User: A tryptophan sits among leucines and serines on a helical face of this RNA-binding protein from Bacteroidota, and a minibinder is modelled against it.

The target is: MQEPNDDDLQYSSEGMTSREVLQSLLRWYPGIRTHLDLVALAKLWQRIYPSFVTNATTDFTLQRGVLTVHLSNAALRNEFNMNRDIIRNNLNRELGREVITDIRFR

The starting binder is: SEERIRELARMLKRLARAAFYYRNAGGEEARRQAERIVKAIYDVFTEMIEEGLTEEEIMELLDEE

A model of the two together, with the target as the first chain:
Amino acid sequence: MQEPNDDDLQYSSEGMTSREVLQSLLRWYPGIRTHLDLVALAKLWQRIYPSFVTNATTDFTLQRGVLTVHLSNAALRNEFNMNRDIIRNNLNRELGREVITDIRFR
Amino acid sequence: SEERIRELARMLKRLARAAFYYRNAGGEEARRQAERIVKAIYDVFTEMIEEGLTEEEIMELLDEE
């Protein structure tokens, strides 16, 4: 990766804290927020569900508040789809904000 | 470890300012460079969250150094 020199970096974001710089990036690149949320959701999933669930979990995607969880076991898909509202609420509570507006198990 | 976490925070600060620089530099090449740096930021965030940090803890680390 090519870097600007120290003077270029200083001038571009002069007077801004590192927090303020990152907050600007979050506004310009909303994918950063989505990535953070997705990684946090994946880690939470591993923490709260037993191994037979996590071993069956093959992927997560998050788009515009819709979390899609891919499960390789059909019985788990059916059971989790029947409990979507409860699961969504639990995940959001653990995350501390309304990240997920809808959840799908596929 | 705490030492790895501090290293990641330093990396994040540098990457963030570099992405900021290229984002505001103008032109297609600078835009592409900013996007490459954003992808590196994804990797650093992933590792920090895997170390057990919350988003707010990450922001607090940026304030310290």

How do they meet?

Advisor: Binder helix 1 reaches that tryptophan, W28, and the target's nearby serines. Helix 2 lies along target I32, H35 and L36, and helix 3 faces target R19 and L22. Nothing here is measured: structures and outcomes alike are computed predictions. Each candidate is compared with the template, the best design so far.

User: Consider E65D. Does it raise, lower, or preserve binding to the target?

Advisor: Preserves it, by prediction. Neither acid makes lasting contact with the target from the binder's tail. The template stays.

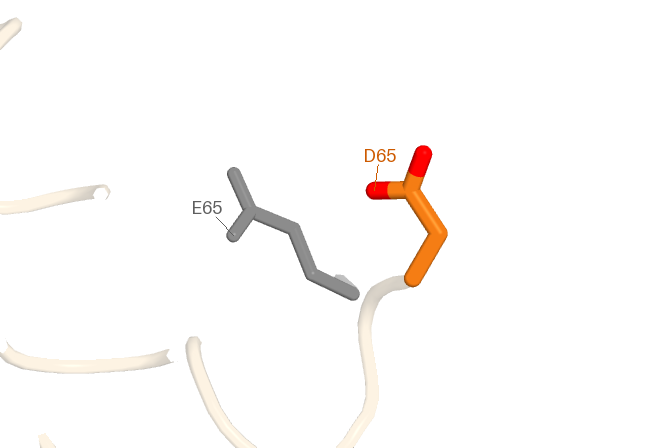
E65D, with no target residue near enough to draw; close-ups show the old side chain gray, the new one orange and target residues blue. In every panel, a dashed line is a polar contact in that particular model; some don't hold up in repeat predictions, and the text doesn't count them.

User: Is K13Y+A34G+D63E a weaker or stronger partner for the target?

Advisor: Weaker, the model suggests, so it is dropped. Tyrosine only grazes target S18, where lysine rested, and glycine loses a faint touch on target Y29. E63 trades the salt bridge with target R19 for a backbone hydrogen bond. Binder R17 also loses its bond to the target's S13 backbone. No single change can be blamed.

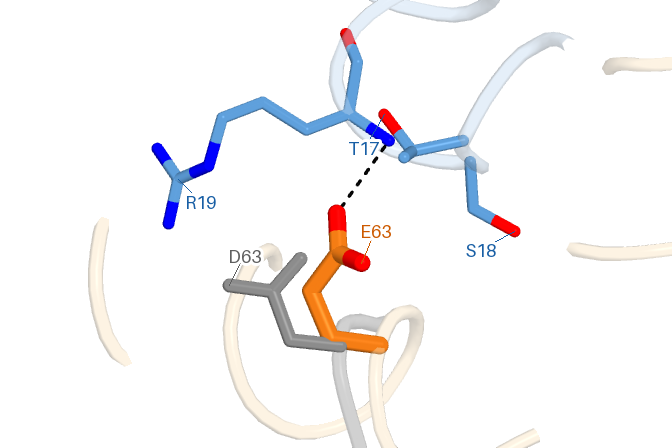
D63E beside target T17, S18 and R19.

User: Does L15V+Y42F+D63F weaken or strengthen the association?

Advisor: It is predicted to weaken it, and is set aside. Binder position 15 stays out of contact. F42 keeps the ring contacts but has no hydroxyl to bond with the target's G31 backbone. F63 lies against target R19, which loses its salt bridges to binder positions 63 and 56. These polar losses may add up.

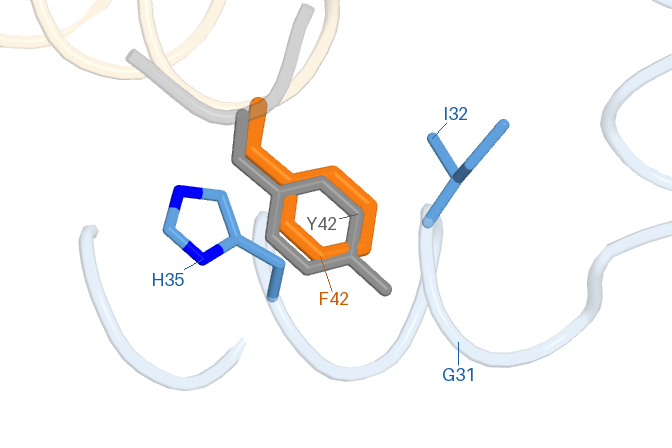
Y42F beside target G31, I32 and H35.

User: Consider V38Y. Does binding rise, fall or hold?

Advisor: Predicted binding falls sharply. Valine fits against target Y29 and I32; tyrosine leaves I32 for L25, and binder Y42 loses hold of target G31. The ring is probably too large for this spot and disturbs its neighbors. Valine stays.

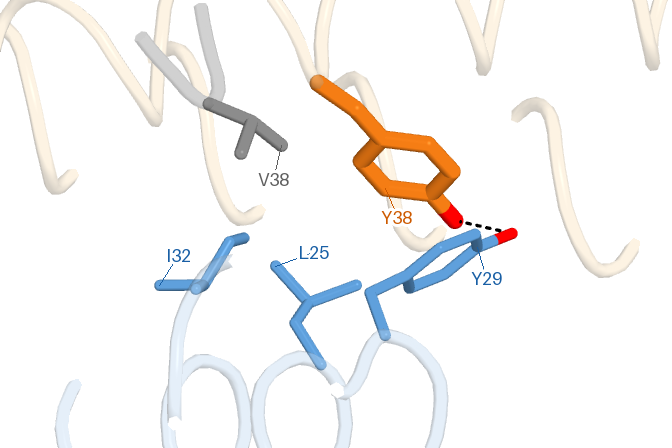
V38Y beside target L25, Y29 and I32.

User: Is Q33L+A34M+L62I a weaker or stronger partner?

Advisor: Weaker in the prediction, and not kept. L33 gives up target M1, M34 only skims target L25 and Y29, and I62 keeps target S18 but loses L22. The binder shifts, pulling its R17 from target S13 and V21. New nonpolar contacts along helix 1 apparently do not compensate.

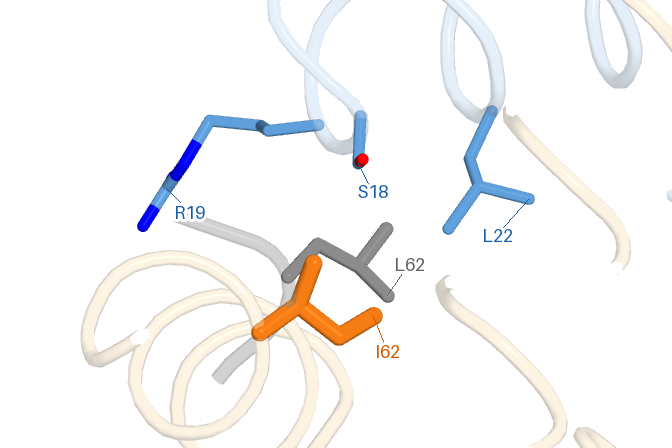
L62I beside target S18, R19 and L22.

User: Does A16M+R23L+T46I weaken or strengthen the association?

Advisor: Weakens it greatly, by prediction, so the template stands. The methionine reaches target S18, V21 and L22, but L23 leaves target W28 and Y29 for L25. I46 meets target L36 and V39 without threonine's hydrogen bond to H35. The binder moves, and its R17 loses bonds to target S13 and M16. Added nonpolar surface seems a poor exchange for that polar fit.

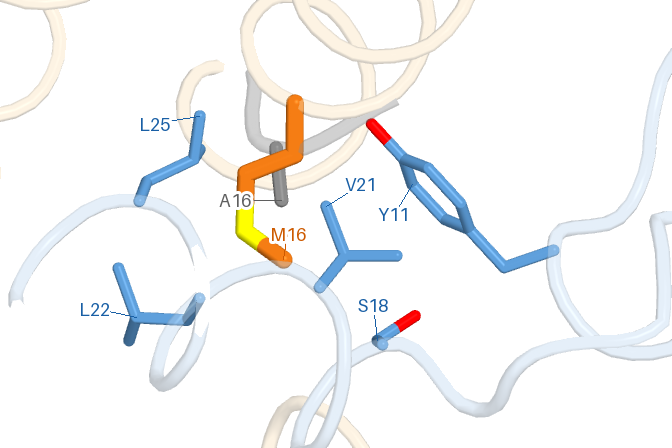
A16M beside target Y11, S18, V21, L22 and L25.

User: Consider M59F. Does it raise, lower, or preserve binding?

Advisor: It is expected to preserve it. The ring covers target R19 and L22 as methionine does. A backbone hydrogen bond to R19 appears, while binder E56 loses its salt bridge there. With no clear gain, methionine stays.

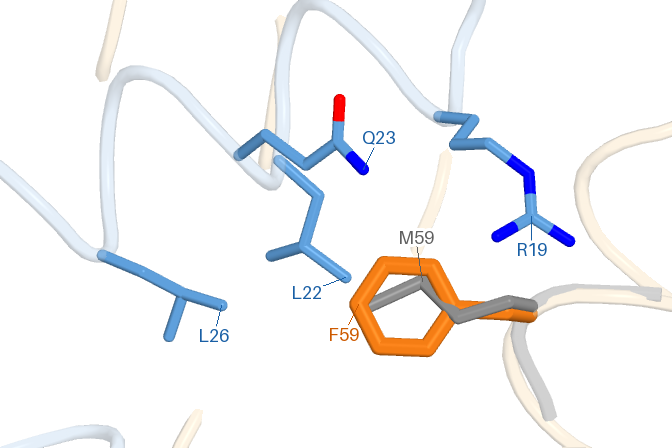
M59F beside target R19, L22, Q23 and L26.

User: Is A19N+I37A+M59F a weaker or stronger partner?

Advisor: Apparently neither, as modelled. Binder N19 keeps target L25 and adds a hydrogen bond to Y29, F59 extends to target Q23 and L26, and position 37 stays out of contact. But binder F20 slips off target V21, S24 and W28, so gains and losses may cancel. None is adopted.

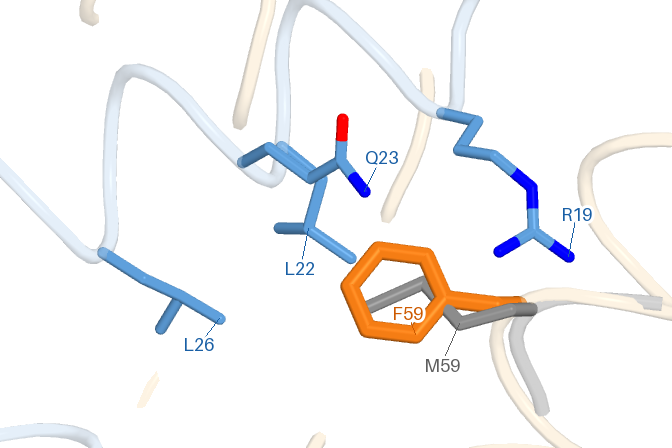
M59F, in this combination, beside target R19, L22, Q23 and L26.

User: Does Y21L+E35A+M59Q weaken or strengthen the association?

Advisor: Neither, the model predicts, and the template stays. Leucine only brushes target L9 and S12, where tyrosine lay against P4, D8 and S12. Alanine loses a faint touch on target Y29. Q59 replaces nonpolar contact with hydrogen bonds to target R19 and Q23, suggesting this position accepts either chemistry.

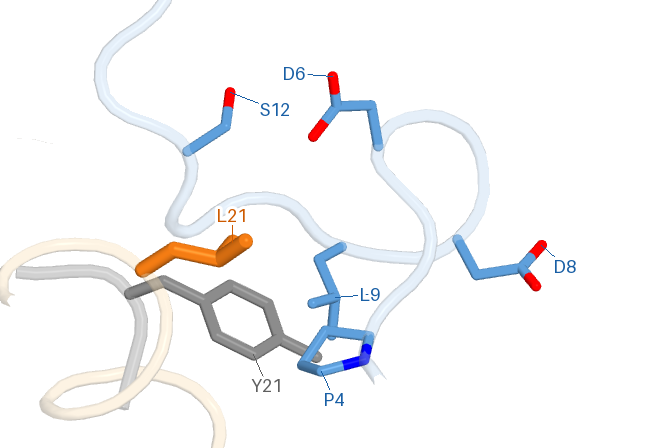
Y21L beside target P4, D6, D8, L9 and S12.

User: Consider R14H+N24L+E56F. Does binding rise, fall or hold?

Advisor: Predicted binding holds, so nothing is carried forward. H14 grazes target D6 and L9, and L24 settles against target W28. F56 loses the salt bridge to target R19, but binder E60 forms one, perhaps standing in for it.

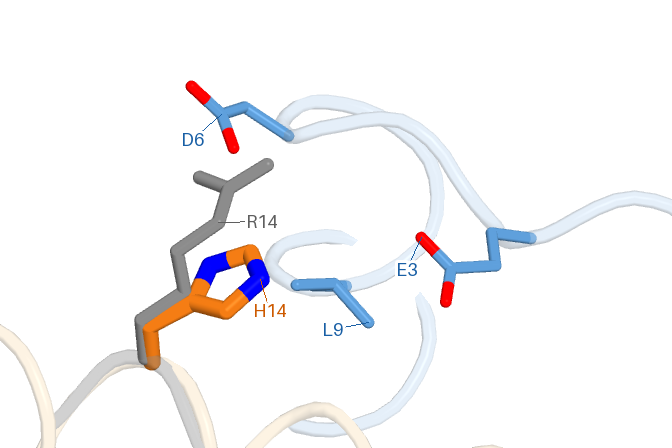
R14H beside target E3, D6 and L9.

User: Is Y21K a weaker or stronger partner?

Advisor: Neither, by prediction. Lysine abandons tyrosine's contacts, and binder Y22 lets go of target Q2 and P4. The target's N-terminal stretch therefore seems to contribute little. The template is unchanged.

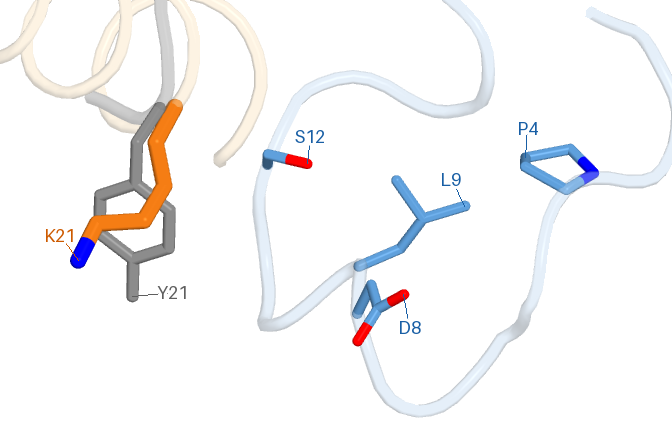
Y21K beside target P4, D8, L9 and S12.

User: Does K13M weaken or strengthen the association?

Advisor: It does neither in the model. Methionine rests on target S18 as lysine does, which suggests the contact needs no positive charge. Lysine stays.

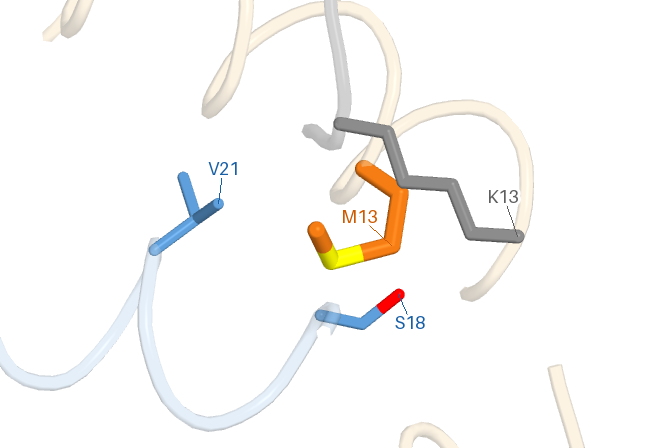
K13M beside target S18 and V21.

User: Consider F45I. Does it raise, lower, or preserve binding?

Advisor: Raises it, by prediction, and this becomes the template. Phenylalanine touches target L22, I32 and L36, whereas isoleucine keeps only L36. Binder E55 now meets target L36, though it also nears the like-charged D37, and binder L62 reaches target R19. The smaller side chain may let the helices settle better, but the contacts alone do not explain the gain.

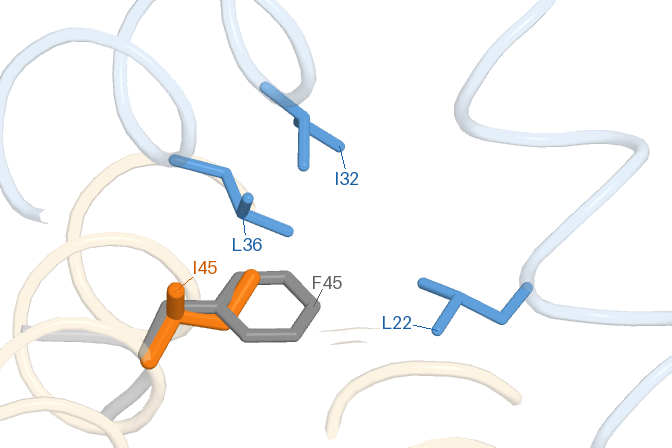
F45I beside target L22, I32 and L36.

User: Is Q33E+E50M+E55K a weaker or stronger partner?

Advisor: Far weaker, the model indicates, and it is discarded. Binder position 33 makes no contact either way, and M50 loses a light touch on target K43. K55 pairs with target D37, but gives up the salt bridge to target R33 and approaches the positive R97. Binder I49 also loses target L36. The charge reversal is a plausible cause, though it is not tested alone.

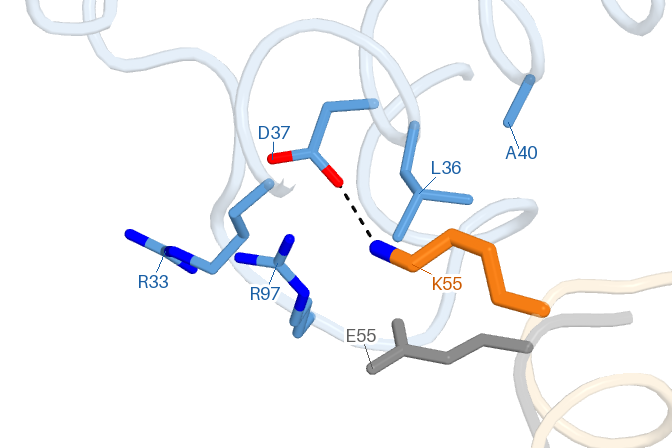
E55K beside target R33, L36, D37, A40 and R97.

User: Does A18V weaken or strengthen the association?

Advisor: Neither, as computed. Alanine just brushes target L9, while valine sits against both P4 and L9. Extra contact near the target's N-terminus seems to count for little, and alanine stays.

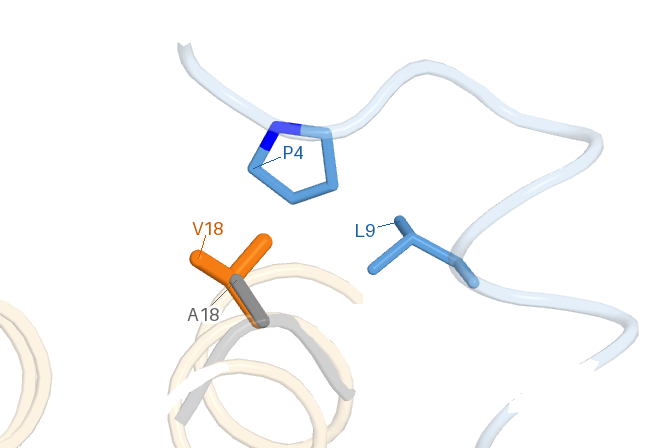
A18V beside target P4 and L9.

User: Consider F20Y. Does binding rise, fall or hold?

Advisor: It is predicted to hold. Either ring nestles among target S12, S13, M16, V21, S24 and W28, and the hydroxyl finds no hydrogen-bond partner on the target. The template keeps phenylalanine.

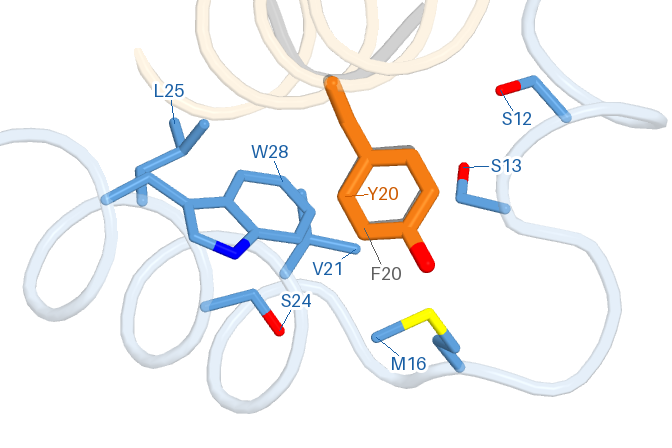
F20Y beside target S12, S13, M16, V21, S24, L25 and W28.

User: Is R17I+I41Y+L62I a weaker or stronger partner?

Advisor: Far weaker by prediction, and rejected. The model cannot place this binder reliably, so its contacts are unknown. In the template, R17 hydrogen bonds to target S13, M16 and S18, which an isoleucine side chain cannot do. That is a likely cause, but tyrosine also adds bulk where I41 skims target L25, and L62, against target S18, R19 and L22, changes too.

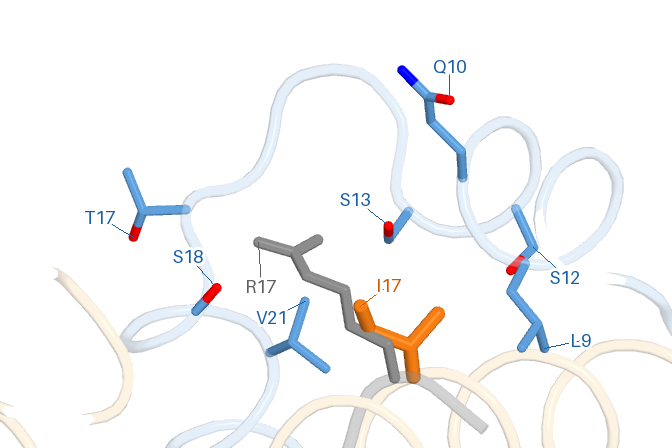
R17I with target L9, Q10, S12, S13, T17, S18 and V21.

User: Does A16L+R23H+I49F weaken or strengthen the association?

Advisor: Strengthens it, the model predicts, and all these changes enter the template. L16 lies against target L22 and L25, where alanine only grazed V21 and L25. H23 keeps target W28 and Y29 and adds a hydrogen bond to Y29. F49 keeps target L36 and V39 and reaches A40. Binder Y42 loses its bond to target G31, so that bond seems dispensable. Fuller nonpolar contact with the polar fit largely intact may explain the gain, but the credit cannot be divided.

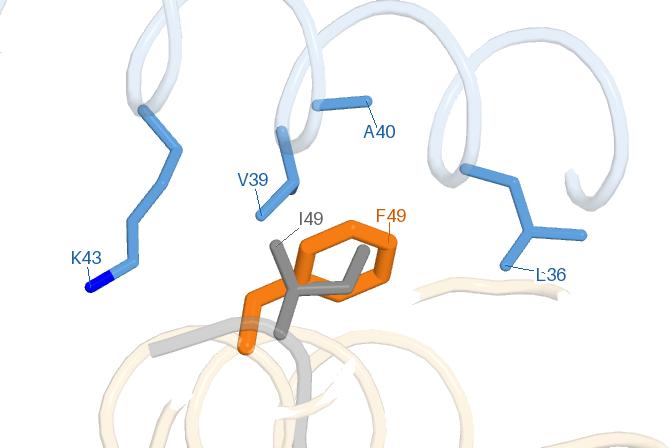
I49F beside target L36, V39, A40 and K43.

User: Which design is best overall?

Advisor: The one carrying A16L+R23H+F45I+I49F. It is predicted to bind far better than the start, with a confidently modelled interface.

Its sequence is: SEERIRELARMLKRLLRAAFYYHNAGGEEARRQAERIVKAIYDVITEMFEEGLTEEEIMELLDEE

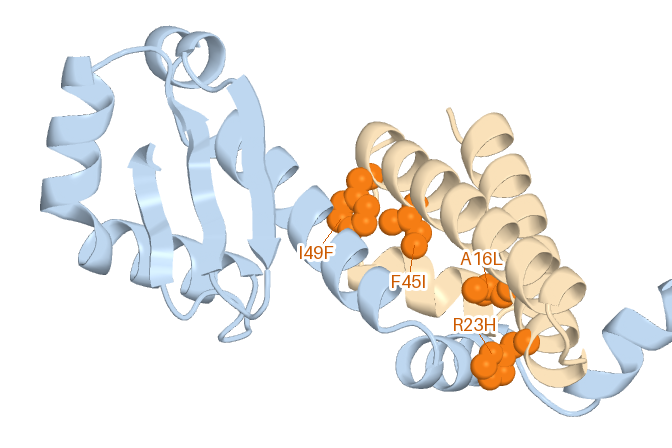
The final complex, target pale blue and binder pale orange, with side chains that differ from the start as orange spheres.

User: What does this target want from a binder?

Advisor: On binder helix 1, the predictions favor arginine at 17, hydrogen bonding around target S13, M16 and S18, and an aromatic ring at 20 between those serines and W28. Leucine at 16 and histidine at 23 suit the target's L22, L25, W28 and Y29, though their support comes as a group with F49.

On helix 2, they favor compact valine at 38, tyrosine at 42 and threonine at 46 by target H35, isoleucine at 45 against target L36, and phenylalanine at 49 over target V39 and A40. On helix 3, they favor acids at 55 and 63, facing target R33 and R19, with leucine at 62. Of these preferences, only those at 38 and 45 rest on single changes that shift the outcome.

They argue against a large ring at 38 and, less directly, against a positive charge at 55 or changes that dislodge binder R17. Binder positions 21, 59 and 65 look tolerant, and reaching for the target's N-terminus brings no predicted benefit.